User: The target is the regulatory protein RecX from the Bacteroidota/Chlorobiota group.

Target sequence: MRPNEFKFNDKNPLSDLIPDEIYEKLYSRGFINEKSVRDYIIRKKFEALKAQNIPASKAIELIREDYPYLQFDTIRKIIYQTKK

Starting minibinder: PSPEEILAEQLADSFEEFEDEVDEDELEELAEMVKNDKKSQKTILGKMIYKLLMRMLKKKKKKKKKNN

Folding the sequences together gives this model.
């Protein structure tokens, strides 16, 4: 049981932004870059942890519990290195 | 830029990559769905998706007229 999960919909990970039907149609056509969606979720999780006054390093470690195959530095780059 | 703005720009790249592979009738249907959805009209992502869909529709309609 995970009491401290950020509530992103697994069926539609962008449910806060667009409805399920639109997401599903975009996904089926290849318009949804799964890496970009994952990075969005990571950035939102980091924002929520920072709002709880959790230090950045600890916040990244907590995010890694959901993404154990991503290196710490990969997640740090996702959070701090945005496309110019 | 906010996480939503970054996502919208990254998805715009995906739209450009796959725009020629999508049927005009399906694009019209999807654009109408996005246009009429209140959540999508209020978010940066929804607005960007609509703009991208309309751009693709205009490109396909120009190509269709020239190929006739």
């Amino acid at each position: 049981m995970r009491p401290n999960e950020f509530k992103f919909n697994d069926k539609n990970p962008l449910s806060d932004l667009i409805p399920d039907e639109i997401y599903e149609k975009l996904y089926s056509r290849g318009f949804i870059n799964e890496k970009s969606v994952r990075d969005y979720i990571i950035r939102k999780k980091f924002e929520a942890l920072k709002a709880q006054n959790i230090p950045a390093s600890k916040a990244i470690e907590l995010i890694r519990e959901d993404y154990p195959y991503l290196q710490f530095d990969t997640i740090r780059k996702i959070i701090y290195q945005t496309k110019k | 830029p906010s996480p939503e703005e970054i996502l919208a720009e990254q998805l715009a790249d995906s739209f450009e990559e796959f725009e020629d592979e999508v049927d005009e009738d399906e694009l019209e249907e999807l654009a109408e769905m996005v246009k009429n959805d209140k959540k999508s009209q209020k978010t940066i992502l929804g607005k960007m998706i609509y703009k991208l869909l309309m751009r693709m529709l205009k490109k396909k309609k120009k190509k269709k007229k020239k190929n006739n």

Expert: All structures and binding effects discussed here are predicted by computation rather than measured in a laboratory.

User: What do the binder substitutions E4Y, I49T and M56I do? On the target, Glu4 touches Leu17, Ile49 meets Ile18 and Leu26, and Met56 meets Phe31.

Expert: The variant scores far below the start, which remains the parent. Tyr4 adds target Tyr40 and a hydrogen bond to Lys44, but Thr49 loses Ile18 and Ile56 leaves Phe31. Thinner hydrophobic packing may outweigh the gain.

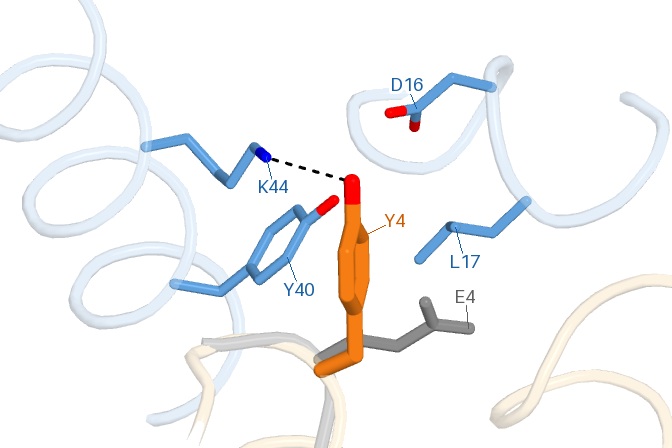
Binder substitution E4Y near Asp16, Leu17, Tyr40 and Lys44, with the old side chain gray, the new orange and target residues blue. Only one of the repeated predictions is pictured each time, with dashes for its possible hydrogen bonds; some don't hold up in repeat predictions, and the text doesn't count them.

User: What about P3Y, Q10H, D37R and T43F? Pro3 rests against target Tyr40, Arg43, Lys44 and Glu47, and Asp37 against Pro19 and Ile22. Gln10 hydrogen-bonds to Ser36, and Thr43 to Leu17's backbone.

Expert: These are expected to hurt. His10 keeps its bond and Arg37 pairs with target Glu21, but Tyr3 loses Lys44. Phe43 cannot make threonine's side-chain bond, and binder Lys39 releases target Ser15, possibly loosening the hold on that loop.

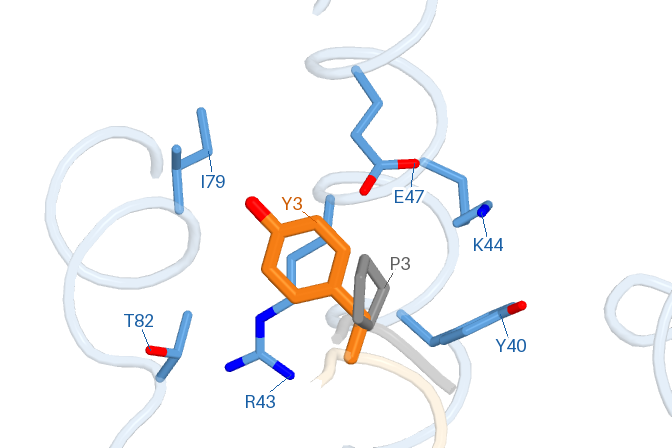
P3Y beside target Tyr40, Arg43, Lys44 and Glu47.

User: And Q10R, F18N, L30N and L45I? Gln10 bonds to target Ser36, Phe18 touches Gly30 and Phe31, Leu30 meets Lys25 and Leu26, and Leu45 meets Leu17.

Expert: This scores below the parent. Arg10 loses its bond and sits near the target's positive Lys35 and Arg43, while Asn30 only grazes Lys25. Repulsion and lost packing may outweigh Asn18's new bond to the Gly30 backbone.

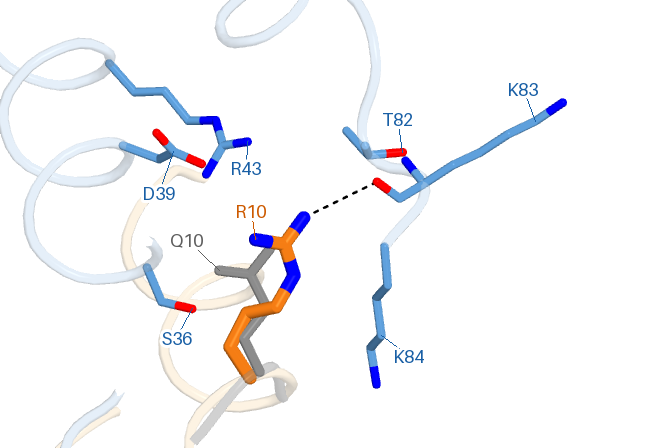
Q10R near target Ser36, Asp39 and Arg43.

User: How do V22K, E26S, L30F and V34I fare? Val22 touches target Arg29 and Phe31, Glu26 forms a salt bridge with Arg29, Leu30 meets Lys25 and Leu26, and Val34 meets Ile22.

Expert: They are expected to hurt. Phe30 spreads further across the target, but Lys22 has no lasting contact and Ser26 offers Arg29 only a hydrogen bond. Arg29 plausibly prefers an acidic partner.

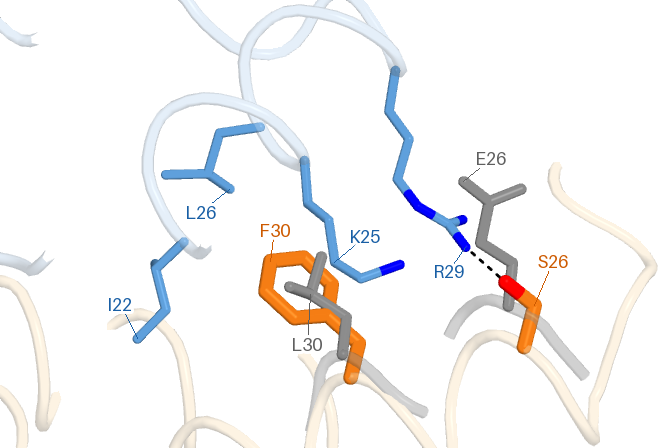
L30F and E26S with target Ile22, Lys25, Leu26 and Arg29.

User: Consider E4M, L11Y, F15M and L30F. Glu4 touches target Leu17, Leu11 meets Ile32 and Asn33, Phe15 covers Leu26 and Phe31, and Leu30 meets Lys25 and Leu26.

Expert: The variant scores far below the parent. Its position on the target is too uncertain for contacts to explain why.

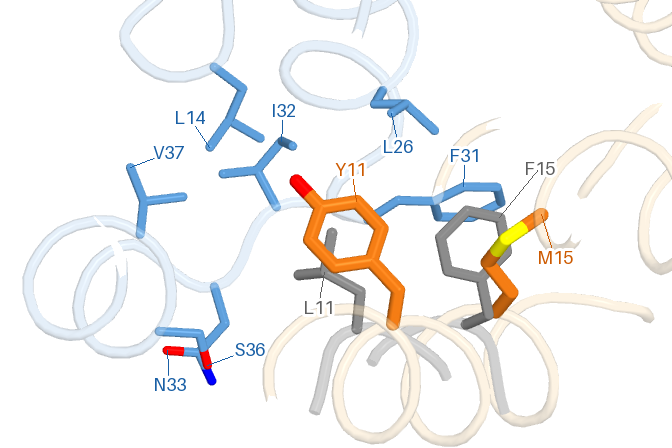
L11Y and F15M near target Leu26, Phe31, Ile32 and Asn33.

User: What about Q10E, F15M and F18K? Gln10 bonds to target Ser36, while both phenylalanines touch Phe31 and its surroundings.

Expert: This scores above the parent and replaces it. Glu10 keeps the bond, though near the target's negative Asp39. Met15 and Lys18 still touch Phe31, binder Leu30 joins them, and binder Leu45 gains Ile18. Flexible side chains may let the helices settle closer, but no substitution is isolated.

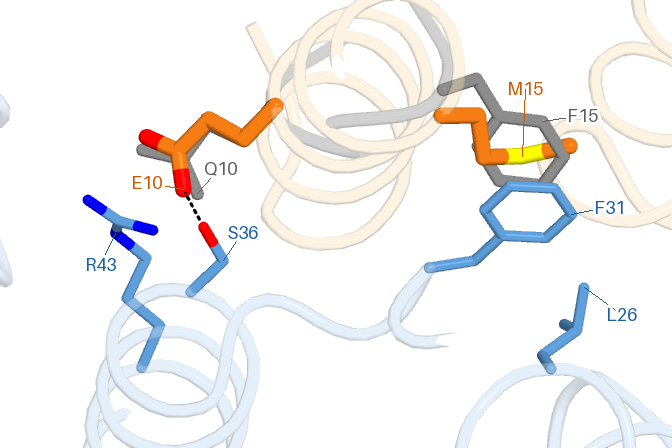
Q10E and F15M with target Leu26, Phe31, Ser36 and Arg43.

User: Next come I6M, L11I and D37E. Ile6 touches target Arg43 and Gln81, Leu11 brushes Leu14, Ser36 and the Phe31 loop, and Asp37 meets Pro19 and Ile22.

Expert: They are expected to hurt. Met6 trades Gln81 for Thr82, Ile11 brushes less of the target, and binder Leu30 loses Phe31. These small shifts give no clear explanation.

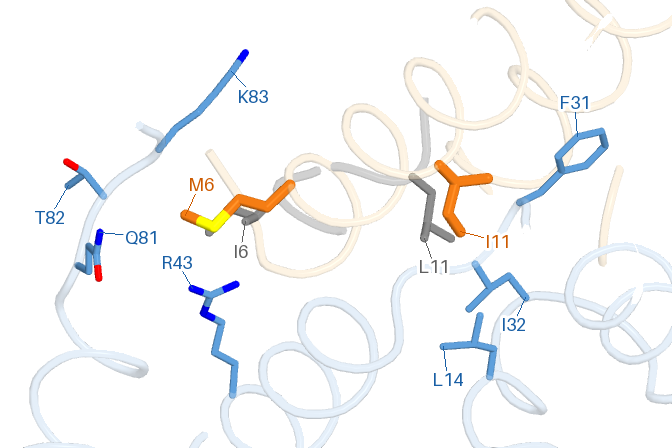
I6M and L11I near target Leu14, Phe31, Ile32 and Arg43.

User: And L7N, K39Y, T43S and L45F? Leu7 sits against target Leu14, Ser36 and Tyr40. Lys39 and Thr43 bond to the backbones of Ser15 and Leu17 respectively, and Leu45 touches Leu17 and Ile18.

Expert: The result scores below the parent. Asn7 retains only Tyr40 and both backbone bonds vanish, though Phe45 keeps its partners. A small polar residue probably fills leucine's site poorly.

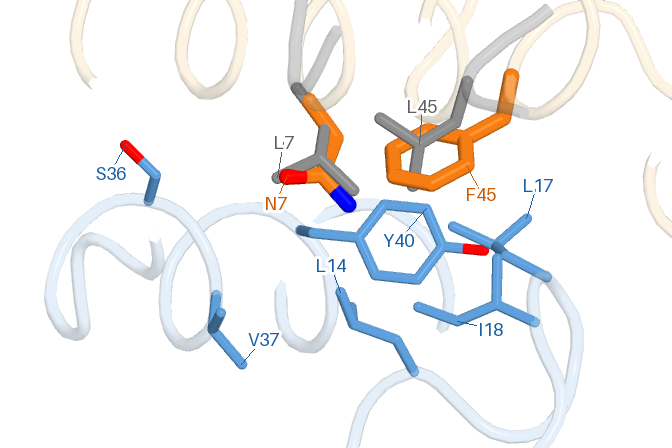
L7N and L45F with target Leu14, Leu17, Ile18 and Tyr40.

User: What do E4Q, L7H, M15L and D37Q do? Glu4 touches target Leu17, Leu7 meets Leu14, Ser36 and Tyr40, Met15 meets Phe31, and Asp37 meets Pro19 and Ile22.

Expert: They are expected to hurt badly, and no reliable binding arrangement emerges. Losing Leu7's hydrophobic packing is one possible cause.

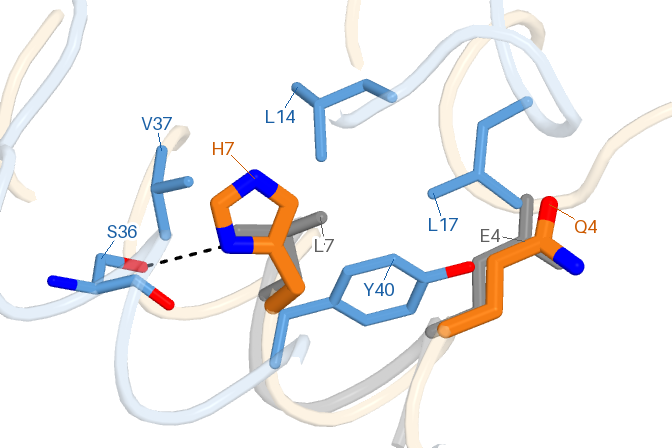
L7H and E4Q near target Leu14, Leu17, Ser36 and Tyr40.

User: How about P3Y, S14M, K39L and T43W? Pro3 lies along the target helix from Tyr40 to Glu47, Ser14 bonds to Asn33, and Lys39 and Thr43 bond to the Ser15 and Leu17 backbones.

Expert: This scores below the parent. Tyr3 and Trp43 find backbone bonds to target Ile79 and Asp16, and Met14 reaches Phe31. However, the original bonds disappear and Tyr3 loses Lys44, so the replacements apparently fail to compensate.

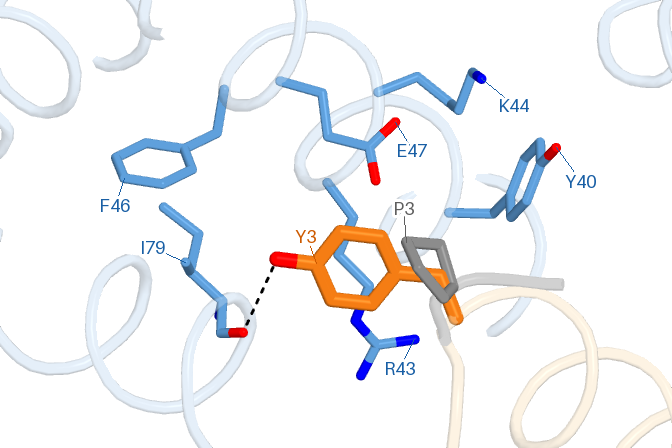
P3Y with target Tyr40, Arg43, Glu47 and Ile79.

User: And E4S, I6A, L7D and L11D? Glu4 touches target Leu17, Ile6 meets Arg43 and Gln81, Leu7 meets Leu14, Ser36 and Tyr40, and Leu11 brushes the Phe31 loop.

Expert: The variant scores far below the parent and cannot be placed reliably. Aspartates facing a largely hydrophobic surface would likely be costly to strip of water.

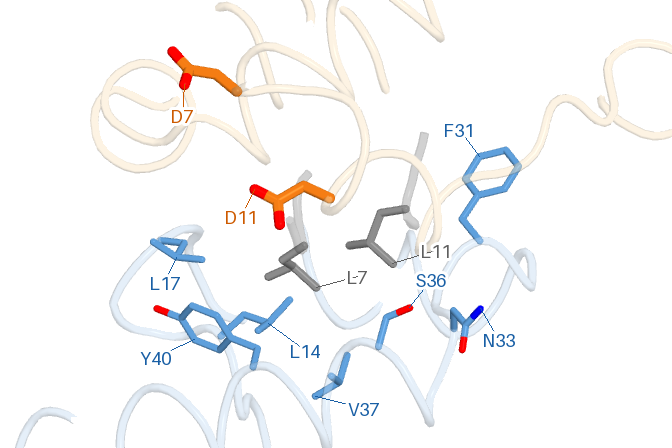
L7D and L11D laid onto the parent's pose, near target Leu14, Phe31 and Tyr40.

User: What about S14H, L30I, D37S and S40A? Ser14 bonds to target Asn33, Leu30 touches Lys25 and Phe31, Asp37 meets Pro19 and Ile22, and Ser40 brushes Leu17, Ile18, Pro19 and Ile22.

Expert: These are expected to help, and the variant becomes the parent. His14 bonds to target Gly30's backbone and lies against Phe31, Ile32 and Asn33. Ile30 keeps its partners, while Ser37 and Ala40 touch lightly. Histidine's fit to the loop is a plausible contributor, though not tested alone.

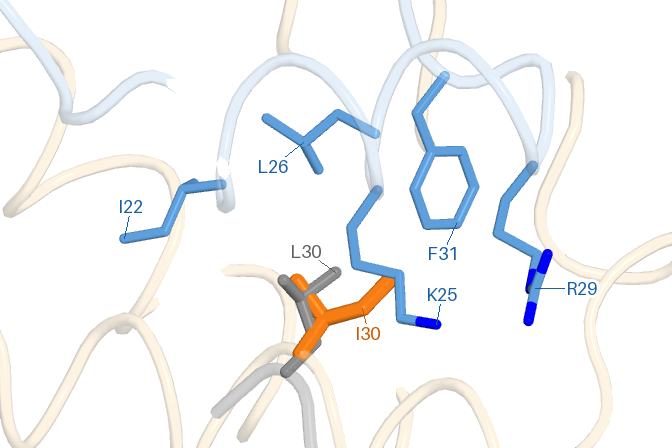
L30I among target Ile22, Lys25, Leu26 and Phe31.

User: Now P3Q, E9Q and M15Q? Pro3 touches target Tyr40, Arg43, Lys44 and Glu47, Glu9 grazes Lys83, and Met15 meets Phe31.

Expert: Together they score far below the parent. Gln3 bonds to Glu47 but loses Lys44, Gln9 drifts free, and binder Lys18 leaves Phe31. Gln15 still touches that ring, but its amide may suit it less than methionine does.

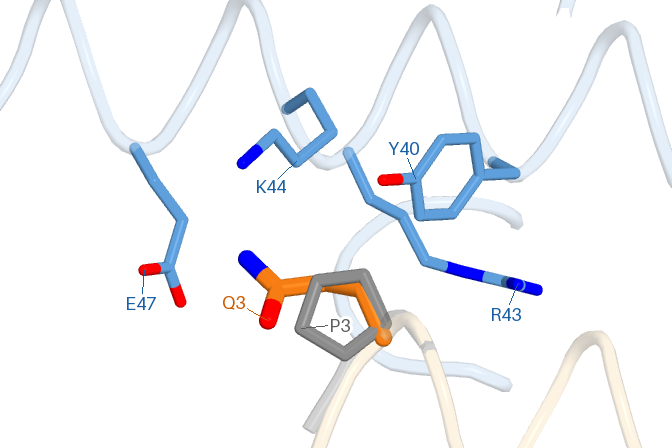
P3Q with target Tyr40, Arg43, Lys44 and Glu47.

User: What do D13E, E19A, M56I and N68Q do? Asp13 and Asn68 have no lasting target contact, while Glu19 and Met56 graze Phe31.

Expert: This variant scores above the parent and is carried forward. Of the new residues only Ala19 brushes the target, and binder Leu45 regains Ile18. Contacts explain little here, though glutamate and alanine could favor the binder's first helix. M56I's presence also suggests it was not solely behind the first variant's drop.

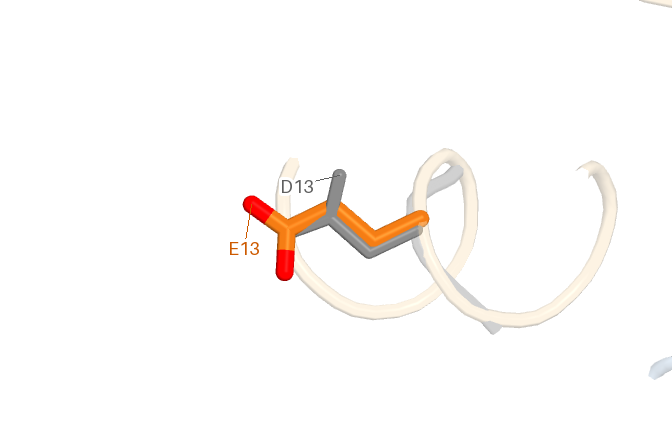
D13E, with no target residue close enough to draw.

User: And L7I, M15A, K18E and E26T? Leu7 touches target Leu14, Ser36, Val37 and Tyr40, Met15 and Lys18 meet Phe31, and Glu26 pairs with Arg29.

Expert: They are expected to hurt. Ile7, Ala15 and Glu18 keep their partners, but Thr26 loses the salt bridge and binder Val22 leaves Arg29. A weaker hold on that arginine and less cover for Phe31 are plausible causes.

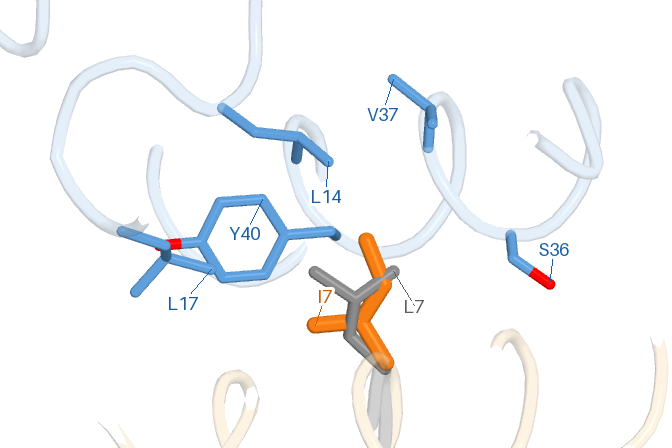
L7I among target Leu14, Ser36, Val37 and Tyr40.

User: How do I6V, M15W and A40P fare? Ile6 touches target Arg43, Met15 meets Phe31, and Ala40 brushes Leu17, Ile18, Pro19 and Ile22.

Expert: They score far below the parent. Trp15 adds Leu26 and a bond to Phe31's backbone, yet Val6 hardly reaches Arg43. Pro40 rests on target Pro19 and may distort the binder's third helix, as neighboring Lys39 loses target Asp16.

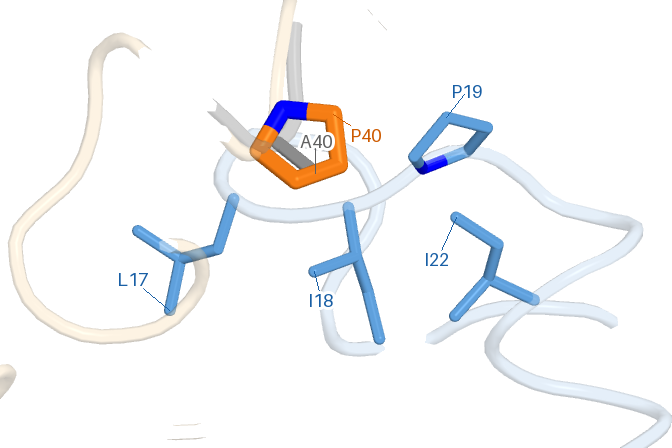
A40P beside target Leu17, Ile18, Pro19 and Ile22.

User: What about E10V, H14R, M15A and L45Q? Glu10 bonds to target Ser36 and His14 to Gly30's backbone. Met15 touches Phe31, and Leu45 meets Leu17 and Ile18.

Expert: These are expected to hurt greatly. The complex is too uncertain to read, but valine cannot make Glu10's bond, and Ala15 and Gln45 offer less hydrophobic surface.

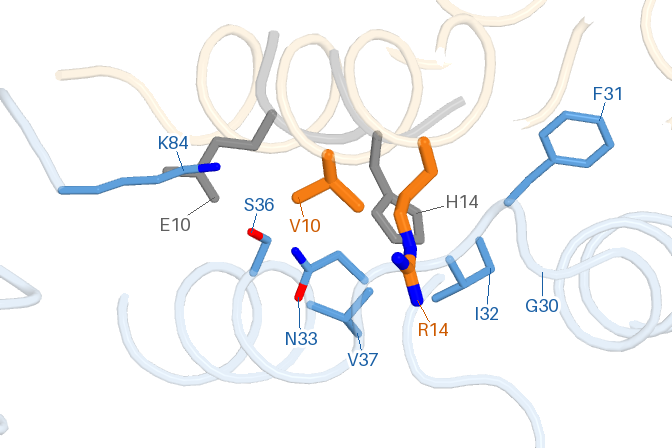
H14R and E10V near target Gly30, Phe31, Asn33 and Ser36.

User: And H14Y, E26Y and A40M? His14 bonds to target Gly30's backbone, Glu26 pairs with Arg29, and Ala40 brushes the region around Pro19.

Expert: The variant scores far below the parent. Tyr26 bonds to target Ser28 and Lys25's backbone, and Met40 adds packing, but the Gly30 bond and Arg29 salt bridge are gone. Extra bulk seems a poor replacement for them.

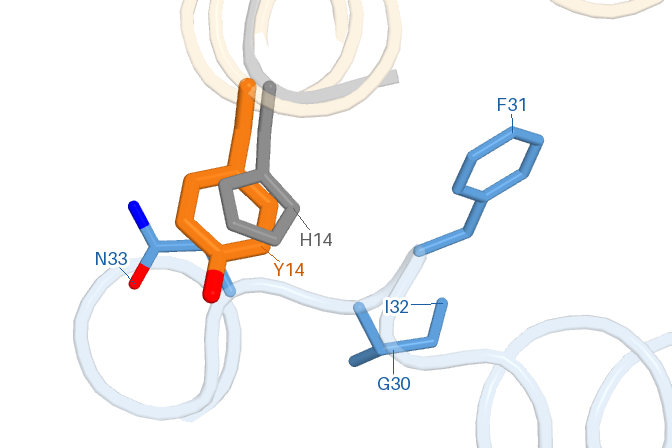
H14Y with target Gly30, Phe31, Ile32 and Asn33.

User: Which design is best overall, and what does this target want?

Expert: The best carries Q10E, D13E, S14H, F15M, F18K, E19A, L30I, D37S, S40A, M56I and N68Q. It scores far above the start, with a confidently predicted interface.

Final sequence: PSPEEILAEELAEHMEEKADEVDEDELEEIAEMVKNSKKAQKTILGKMIYKLLMRILKKKKKKKKKNQ

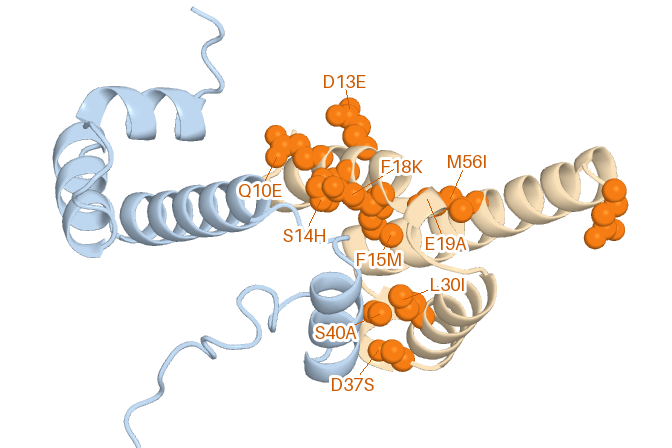
The final complex, with the target pale blue, the binder pale orange and side chains that differ from the start as orange spheres.

Substitutions came in groups, so preferences at single positions are inferred. The predictions favor binder Pro3, Ile6 and Leu7 along the target helix bearing Tyr40 and Arg43, with Leu11 beside Ile32. Target Phe31 suits a rim of binder Met15, Val22, Ile30 and the stem of Lys18. Binder Met33 and Val34 cover target Ile22, and binder Leu45 covers Leu17 and Ile18.

The favored polar links, binder residue first, are Glu10 to Ser36, the Glu26 salt bridge to Arg29, and backbone bonds from His14 to Gly30, Lys39 to Ser15 and Thr43 to Leu17.

The predictions disfavor polar residues at binder positions 7 and 11, positive charge at 10, proline or bulk at 40, and larger side chains that gain contact at the expense of those polar links.